Mutating a minibinder against a pentapeptide repeat protein

The binder covers a surface made mostly of loops near the N-terminus of a pentapeptide repeat-containing protein from Mesorhizobium. Phenylalanine, methionine and leucine side chains lie there among acidic residues and exposed backbone. The binder has 75 residues in three helices and meets this surface with the first two. Every structure and binding effect described here is computed rather than measured.

Target sequence: MISGLDPTSDFRFANFEGMDFSNCQLTGFDFTGCDFTNAIIGNADFNGANIKGARFPGHIRPIVVSTELLAKKRKAIVSAMSSKLKEELVQTSRALYQSTDGSKRIVCTLSKKYDSRTPYWYAYHPKWDEFLRGGNEGYFVLGCMDLDIAFSIPRLVINRLLIDLHVSKTEKSQYWHIHISQPNESEHVLVVPHKNNISLKPYEFAI

Starting binder: SQKKLEKSVREVIKIGRNLIKRLKKIKTDEEKEEYRPLASGMVMIISNAIKRVKDEKLKKELEEVKGEFQSFLNS

Backbone model:
């Protein structure tokens, strides 16, 4: 099964004495039981890593959203979407779900709340857009780790915005930057650089 | 010390080579995109190790493994 493949780095119970993790993005790593007490941590980003039972130098305590917490939240959001769409949603990969006949498709992705003027950000990938196009209805579903709501944005709405969004490119890859800001506690908007932001209220649903 | 760093580096090389074998079995472009952050993280870790390790043989092995992850990222 594609979903049964586990290519994550397996450093479990390793001692990283002398290693330097400064400036590293460690999403997807399994550091269960690792000993970092004699390593350089610096500004390493452990979000999306498994650090269960890991030890860290002195009073350094990285704050992470574990892969387990991300999966649990995603499952809750997808369950709410299943109820909203009145469809059983079958997982085809980590973030991709579709109805049993493939006519309704969602991509579910998550953000923690950053200490930023635009506290939520997400990547939108061309392959995700291609997946959503394969159905009659496609939704880009944005979850927020700290909220009991999510936003289901129709693919066509996202597609109309792509020309205005910031993009990251390499020779063989690109993705668009999706940012959500919170002008007040009850209002969420999708940020459109140099243009009016878009209210997410029409797309909001309770988890 | 270099001795302790070299022990950690040898473990990283071993794990890195095993991970590359697993990543080469991924068939879909969609799944490749899911694991690009992992490969990018490995490049960052290995790059930091190259800067600190003095043993030329280990440095060459690190460069080789880094190149394999970079090839995955470029695929």
């Amino acid at each position: 099964m594609i979903s049964g493949l586990d290519p994550t780095s397996d450093f479990r119970f390793a001692n990283f004495e002398g290693m330097d993790f400064s400036n590293c993005q460690l999403t997807g790593f399994d550091f269960t039981g690792c000993d970092f007490t004699n390593a350089i941590i610096g500004n390493a980003d452990f979000n999306g890593a498994n650090i269960k039972g890991a030890r860290f130098p002195g009073h350094i305590r990285p704050i992470v959203v574990s892969t387990e917490l991300l999966a649990k939240k995603r499952k809750a959001i997808v369950s709410a979407m299943s109820s909203k769409l009145k469809e059983e949603l079958v997982q085809t990969s980590r973030a991709l779900y579709q109805s049993t006949d493939g006519s309704k498709r969602i991509v579910c992705t998550l953000s923690k709340k950053y200490d930023s003027r635009t506290p939520y950000w997400y990547a939108y990938h061309p392959k995700w857009d291609e997946f959503l196009r394969g159905g009659n209805e496609g939704y880009f579903v944005l979850g927020c780790m700290d909220l009991d709501i999510a936003f289901s944005i129709p693919r066509l709405v996202i597609n109309r915005l792509l020309i205005d969004l910031h993009v990251s490119k390499t020779e063989k890859s690109q993705y668009w930057h999706i940012h959500i800001s919170q002008p007040n506690e009850s209002e969420h908007v999708l940020v459109v650089p140099h243009k009016n932001n878009i209210s997410l209220k029409p797309y909001e649903f309770a988890i | 010390s270099q001795k302790k760093l070299e022990k950690s580096v040898r473990e990283v090389i071993k794990i890195g080579r095993n991970l590359i074998k697993r990543l080469k079995k991924i068939k879909t472009d969609e799944e490749k995109e899911e694991y690009r952050p992992l490969a990018s993280g490995m490049v960052m870790i290995i790059s930091n190790a190259i800067k600190r390790v003095k043993d030329e043989k280990l440095k060459k092995e690190l460069e080789e493994v880094k190149g394999e992850f970079q090839s995955f990222l470029n695929s």

The first variant is K4M/I15V/G41L/N74A. Binder Lys4 forms a salt bridge with target Glu17, Ile15 rests on target Asp10 and Phe11, Gly41 grazes target Gln25 and Phe29, and Asn74 has no lasting contact. Predicted affinity is far lower than for the starting design. The salt bridge disappears, and Leu41 presses against target Phe11, Cys24, Leu26 and Phe29 while binder Ile45 loses Phe29. Leucine may crowd out existing packing, though no mutation is isolated.

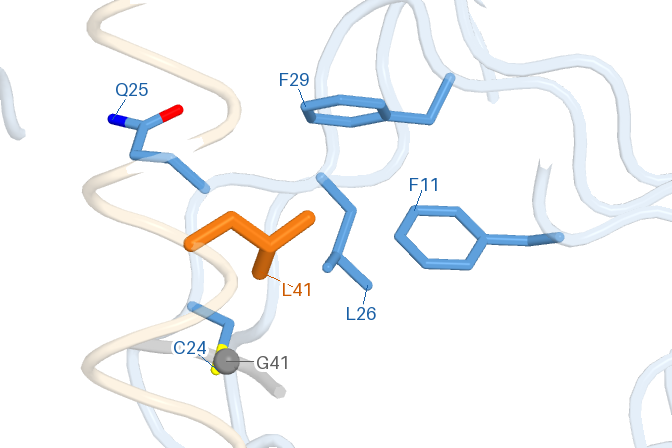
G41L beside target Phe11, Cys24, Leu26 and Phe29, with the old side chain gray, the new one orange and target residues blue. These views use one predicted model apiece and draw its polar contacts as dashes; a bond that most other predictions lack is treated as absent in the text.

Y35F/P37A changes two residues in binder helix 2: Tyr35, which lies against target Pro7, and Pro37, which skims target Gln25 and Thr27. Binding is expected to stay level with the starting design. Phe35 keeps target Pro7 and adds Leu5, while Ala37 meets target Thr27. The tyrosine hydroxyl seems dispensable, but neither mutation is kept.

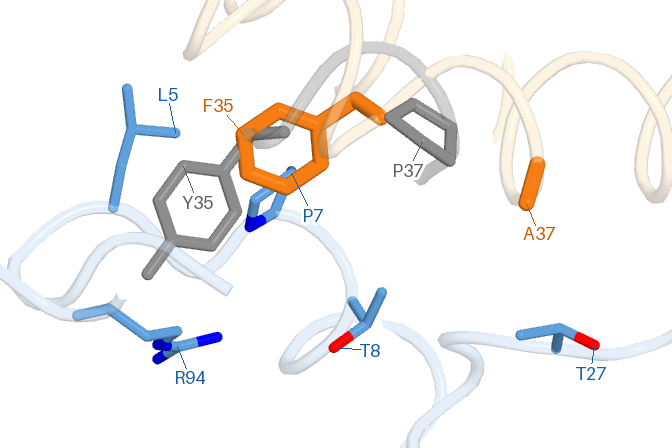
Y35F/P37A with target Leu5, Pro7 and Thr27.

L23F/E30D replaces binder Leu23, which has no regular target partner, and Glu30, which brushes target Ser93. Per the model, the pair probably does not alter affinity. Phe23 only just reaches target Leu5 and Asp30 holds no contact, suggesting that both are peripheral.

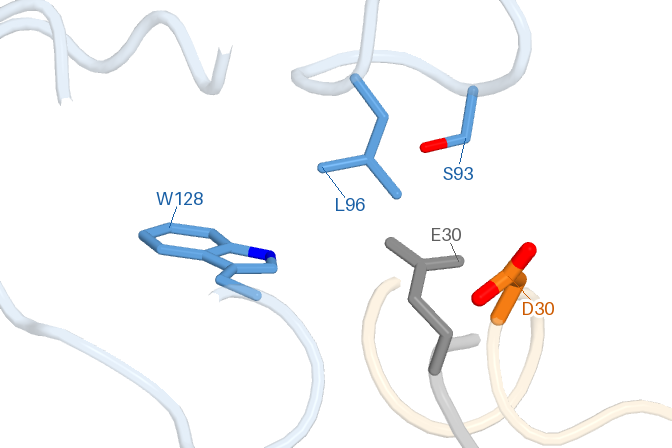
E30D with target Ser93, Leu96 and Trp128.

E31I/E33F/G41M/M44F lies wholly in helix 2. Binder Glu31 and Gly41 scarcely reach the target, Glu33 is free of it, and Met44 covers target Cys24 and Gln25. The set appears strongly detrimental to predicted binding. Phe33 meets target Lys127, Met41 reaches target Phe11, Leu26 and Phe29, and Phe44 lies on target Phe21, Ser22 and Cys24. Binder Ser8 loses its hydrogen bond to target Asn15, so added bulk on helix 2 may unsettle helix 1.

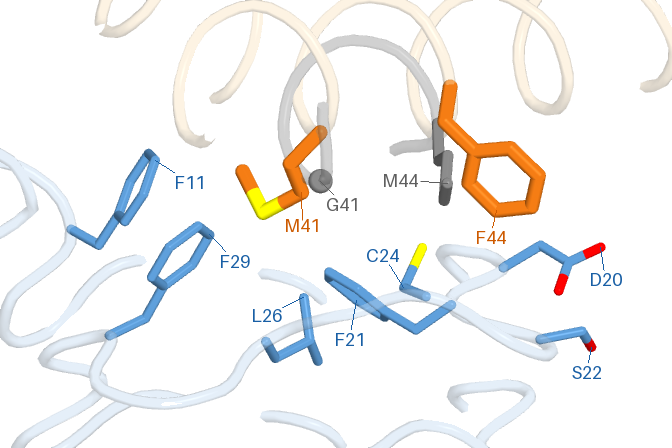
G41M/M44F among target Phe11, Phe21, Cys24, Leu26 and Phe29.

V12D/L38T/M42F/M44S alters binder Val12, on target Met19; Leu38, on target Thr8, Gly28 and Phe29; Met42, on target Phe11 and Phe29; and Met44, on target Cys24 and Gln25. Introducing these mutations sharply decreases computed affinity, and no reliable bound arrangement emerges. Putting a charge and small polar groups into nonpolar contacts is a plausible cause.

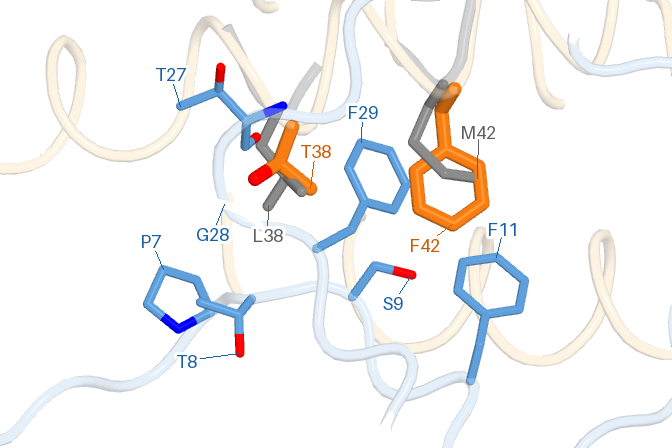
L38T/M42F, overlaid on the earlier pose, with target Thr8, Phe11, Gly28 and Phe29.

S8M/P37T/L38T/M44V changes binder Ser8, which hydrogen bonds to the backbone of target Asn15 and Glu17, along with Pro37, Leu38 and Met44, which line the target loop from Cys24 to Phe29. Predicted affinity is far lower than for the starting design. The model cannot place the binder with confidence. Methionine lacks serine's hydroxyl and needs more room, but the other mutations could also be responsible.

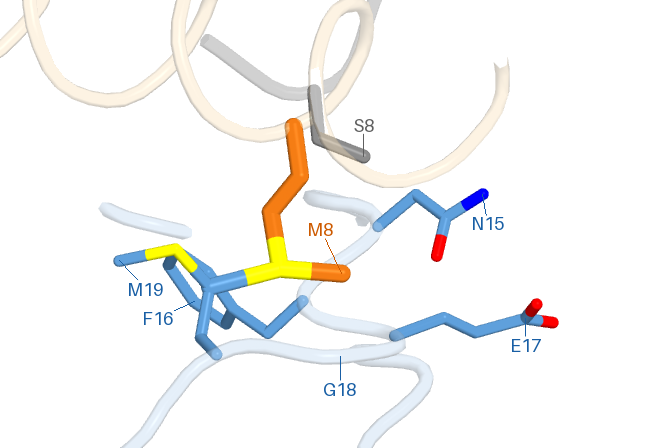
S8M beside target Asn15, Phe16, Glu17 and Met19.

I15V/L38I shortens binder Ile15, on target Asp10 and Phe11, and moves the branch of Leu38, on target Thr8, Gly28 and Phe29. With this variant, binding is expected to increase. Val15 retains target Phe11, and Ile38 retains target Gly28 and Phe29. No new contact explains the gain, although the side chains may fit more comfortably. Both mutations are carried forward in the best design so far.

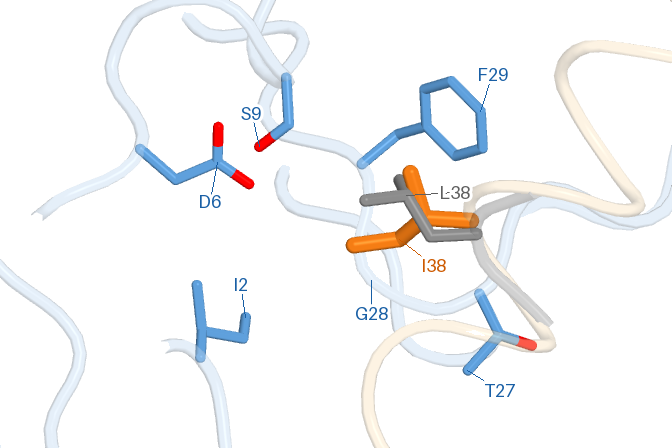
L38I near target Thr27, Gly28 and Phe29, with the old binder overlaid on the new pose.

N18L/N48V replaces binder Asn18, which has no stable contact, and Asn48, which hydrogen bonds to the backbone of target Asp20 and Ser22. Per the model, this probably lowers affinity greatly. The bound position becomes uncertain. Valine's side chain cannot make those hydrogen bonds, so N48V is the likelier cause.

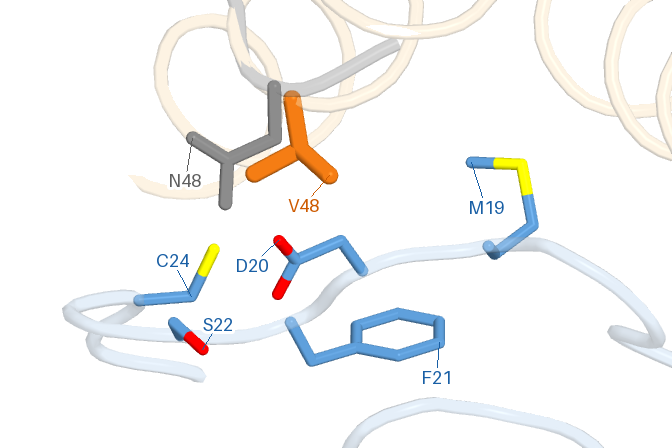
N48V, overlaid on the earlier pose, with target Asp20, Phe21 and Ser22.

K4M/Q70E changes binder Lys4, the salt-bridge partner of target Glu17, and Gln70, unengaged in helix 3. The pair appears inconsequential for predicted binding and is not kept. Met4 still touches target Glu17, and Glu70 hydrogen bonds to target Thr170. Either the salt bridge is worth little, as is common near solvent, or new contacts offset its loss.

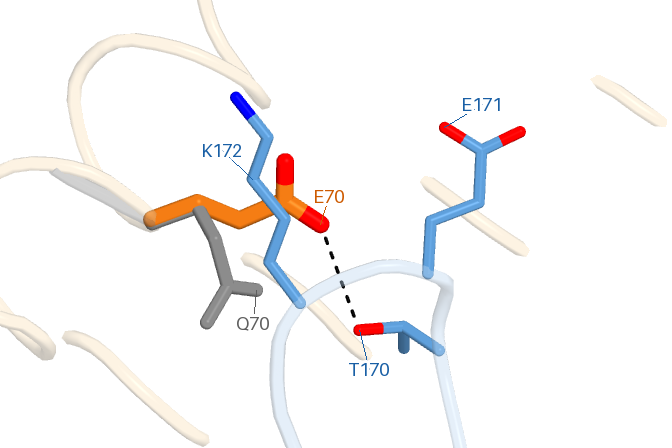
Q70E near target Thr170, Glu171 and Lys172, with the old binder overlaid on the new pose.

N18Q/L19Q alters two binder residues in helix 1, neither steadily touching the target in the best design so far. Introducing the glutamines leaves computed affinity about the same. Gln18 grazes target Asp10, and Gln19 hydrogen bonds to the backbone of target Pro7. That bond may merely repay the cost of taking an amide out of water.

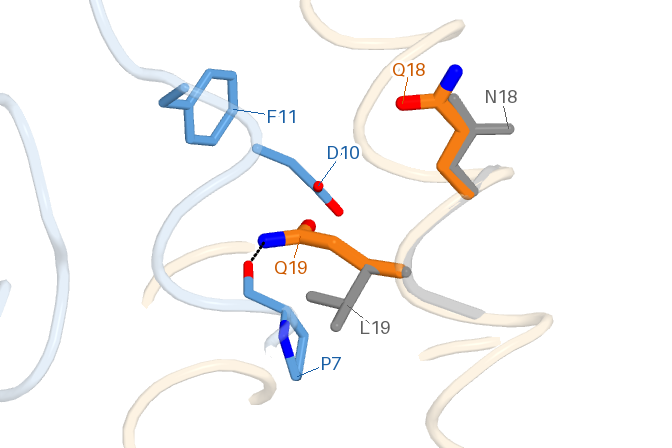
N18Q/L19Q near target Pro7, Asp10 and Phe11, with the old binder overlaid on the new pose.

E31Y/Y35Q/G41I/N48H replaces the binder's unengaged Glu31; Tyr35, now against target Met1; Gly41, close to target Gln25 and Phe29; and Asn48, bonded to the target backbone. Predicted affinity is far lower than for the best design so far. With no dependable pose, the cause is uncertain, but bulk at position 41 and loss of Asn48 both echo earlier setbacks.

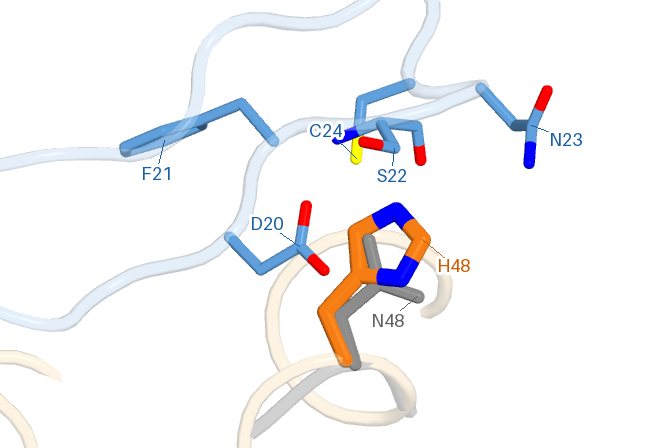
N48H, overlaid on the earlier pose, with target Asp20, Ser22 and Cys24.

K4M/E11L/N18R/M44Q changes binder Lys4, paired with target Glu17; Glu11 and Asn18, both without regular partners; and Met44, on target Cys24 and Gln25. Binding is expected to increase relative to the best design so far. Leu11 covers target Phe11, Arg18 forms a salt bridge with target Asp10, and Gln44 hydrogen bonds to the backbone of target Gln25. Met4 stays on target Glu17 without the charge pairing. The new contacts suit their partners chemically, though none can be credited alone. All four mutations are carried forward.

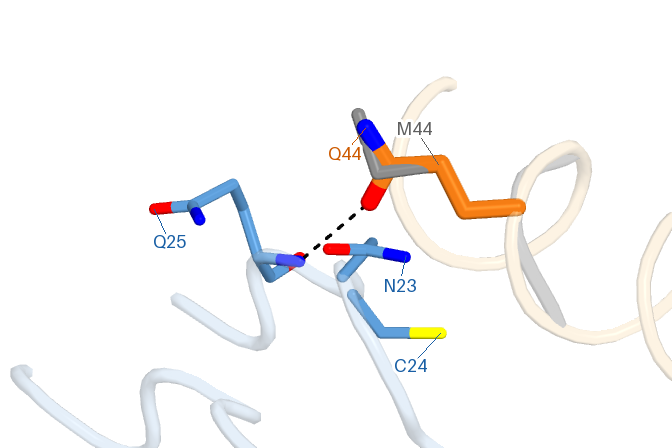
M44Q near target Asn23, Cys24 and Gln25, with the old binder overlaid on the new pose.

A49R/R52S moves an arginine one turn along helix 2. Binder Ala49 skims target Met19, while Arg52 hydrogen bonds to the backbone of target Gly18 and lies against Asp20. Per the model, the move probably lowers affinity. Arg49 takes over those contacts, but Ser52 holds nothing and binder Leu5 loses target Met19. The larger residue at 49 may disturb packing around that methionine.

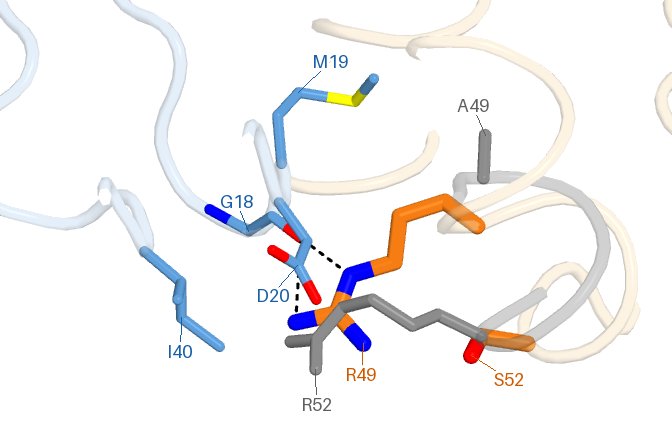
A49R/R52S with target Gly18, Met19 and Asp20.

L11V/E30T/I38F/N48P alters binder Leu11, on target Phe11; Glu30, near target Leu96; Ile38, on target Pro7, Gly28 and Phe29; and Asn48, bonded to target Asp20 and Ser22. The set appears detrimental to predicted binding. Val11 and Phe38 preserve their contacts, whereas Pro48 loses the hydrogen bonds and may also strain the helix, making it the main suspect.

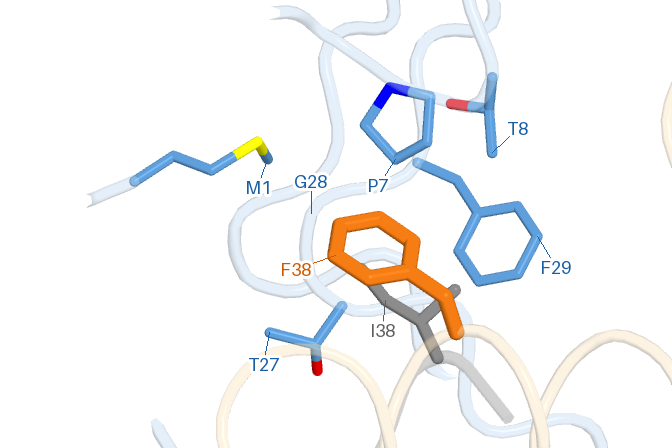
I38F with target Pro7, Thr8, Gly28 and Phe29.

R36K/G41D/Q44I/R52K replaces the binder's unengaged Arg36; Gly41, near target Gln25 and Phe29; and Gln44 and Arg52, bonded to the target backbone at Gln25 and Gly18. Introducing them greatly decreases computed affinity. Asp41 hydrogen bonds to the backbone of target Gln25 and Leu26, but Ile44 loses its bond, the binder shifts, and its Tyr35, Ile38 and Ile45 each give up some packing. Burying a carboxylate where glycine sat is probably costly.

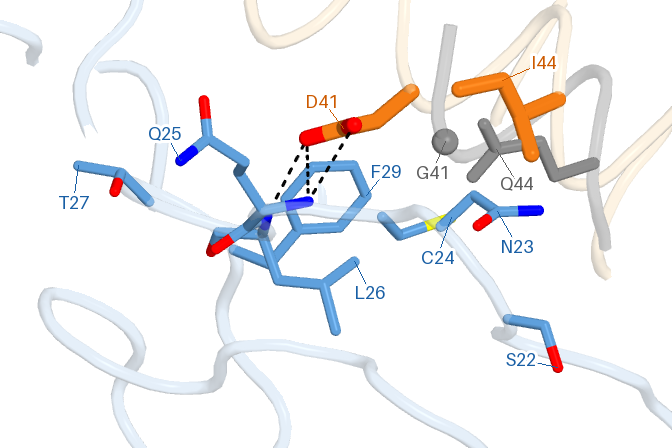
G41D/Q44I with target Cys24, Gln25, Leu26 and Phe29.

M4N/V15I/I45W/S75E changes binder Met4, on target Glu17; Val15, on target Asp10 and Phe11; Ile45, on target Phe21, Leu26 and Phe29; and Ser75, which brushes target Lys172. Predicted affinity is far lower than for the best design so far. Trp45 reaches further among the target's aromatic rings, including Phe11, Phe16 and Phe31, yet the binder moves and its Ile38 loses target Pro7. Tryptophan may be too large for the original fit.

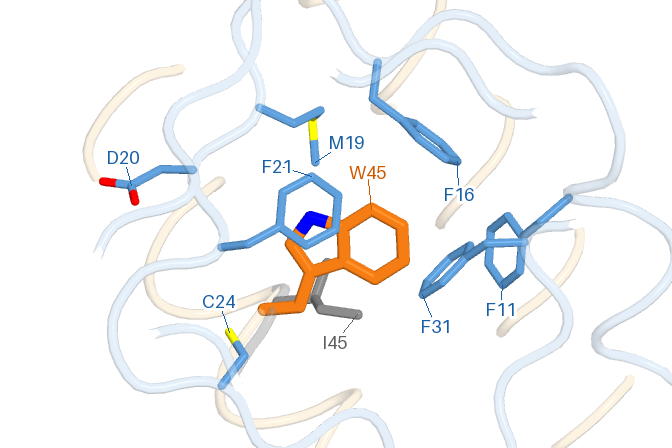
I45W among target Phe11, Phe16, Phe21, Phe29 and Phe31, with the old binder overlaid on the new pose.

E34Q/A49Y alters two light contacts, binder Glu34 with target Arg94 and binder Ala49 with target Met19. The pair appears strongly detrimental to predicted binding. Gln34 remains marginal, while Tyr49 settles on target Met19 and binder Leu5 and Ser8 lose it. As with arginine, bulk at 49 seems to displace helix 1, although losing the charge at 34 could contribute.

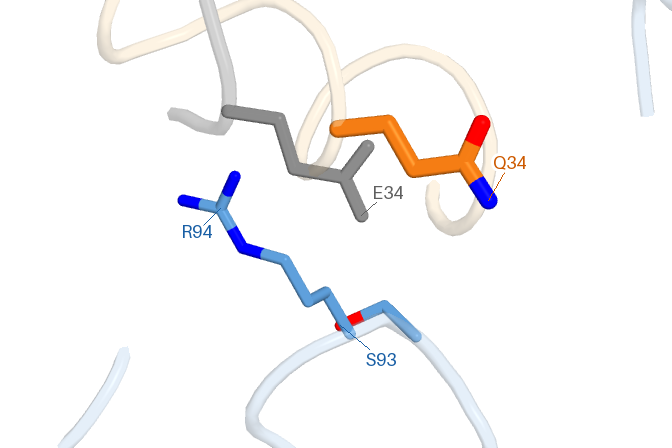
E34Q with target Ser93 and Arg94.

E34W/I38Y replaces binder Glu34, close to target Arg94, and Ile38, on target Pro7, Gly28 and Phe29. Binding is expected to stay level with the best design so far. Trp34 reaches target Ile2 and His177, and Tyr38 hydrogen bonds to the backbone of target Gly28. Binder Ser8 loses its bond to target Glu17, which may cancel those gains. Neither mutation is kept.

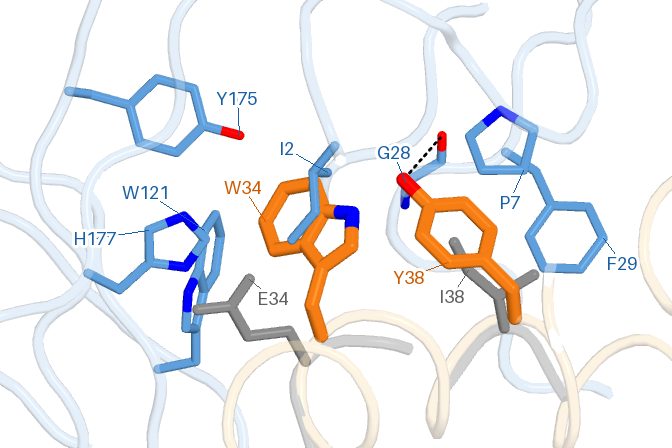
E34W/I38Y near target Ile2, Gly28, Phe29 and His177, with the old binder overlaid on the new pose.

The best design overall is K4M/E11L/I15V/N18R/L38I/M44Q. It is predicted to bind better than the start, and its interface is modelled with confidence.

Final binder: SQKMLEKSVRLVIKVGRRLIKRLKKIKTDEEKEEYRPIASGMVQIISNAIKRVKDEKLKKELEEVKGEFQSFLNS

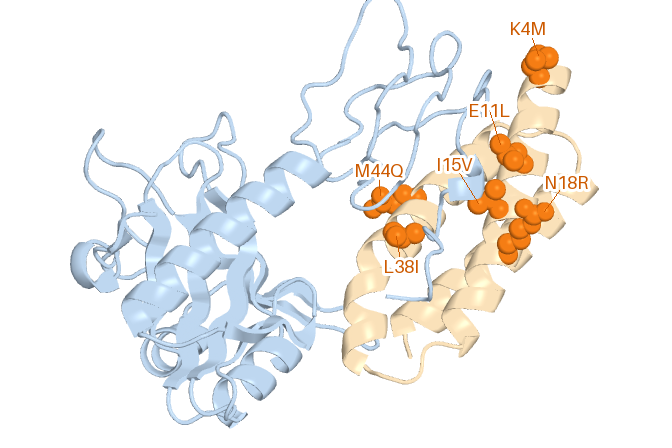
The final complex, with the target pale blue, the binder pale orange and side chains that differ from the start as orange spheres.

The predictions favor a binder that covers target Phe11, Phe21, Leu26 and Phe29 with moderately sized nonpolar side chains, here Leu11, Val12, Val15, Ile38, Met42 and Ile45, while binder Leu5 covers target Met19. Around this patch they favor polar residues that bond to exposed target backbone: binder Ser8 to Asn15 and Glu17, Gln44 to Gln25, Asn48 to Asp20 and Ser22, and Arg52 to Gly18. Binder Arg18 supplies a positive charge opposite target Asp10. Binder positions 4, 35 and 38 appear to allow some variety.

The predictions also favor keeping binder Gly41 and Ala49 small, and avoiding tryptophan at 45, polar replacements in the nonpolar patch, and the loss of Ser8 or Asn48. These preferences are inferred from mutations made in groups. Across them, a side chain that gains contacts of its own tends to bring no predicted benefit when established packing is lost around it.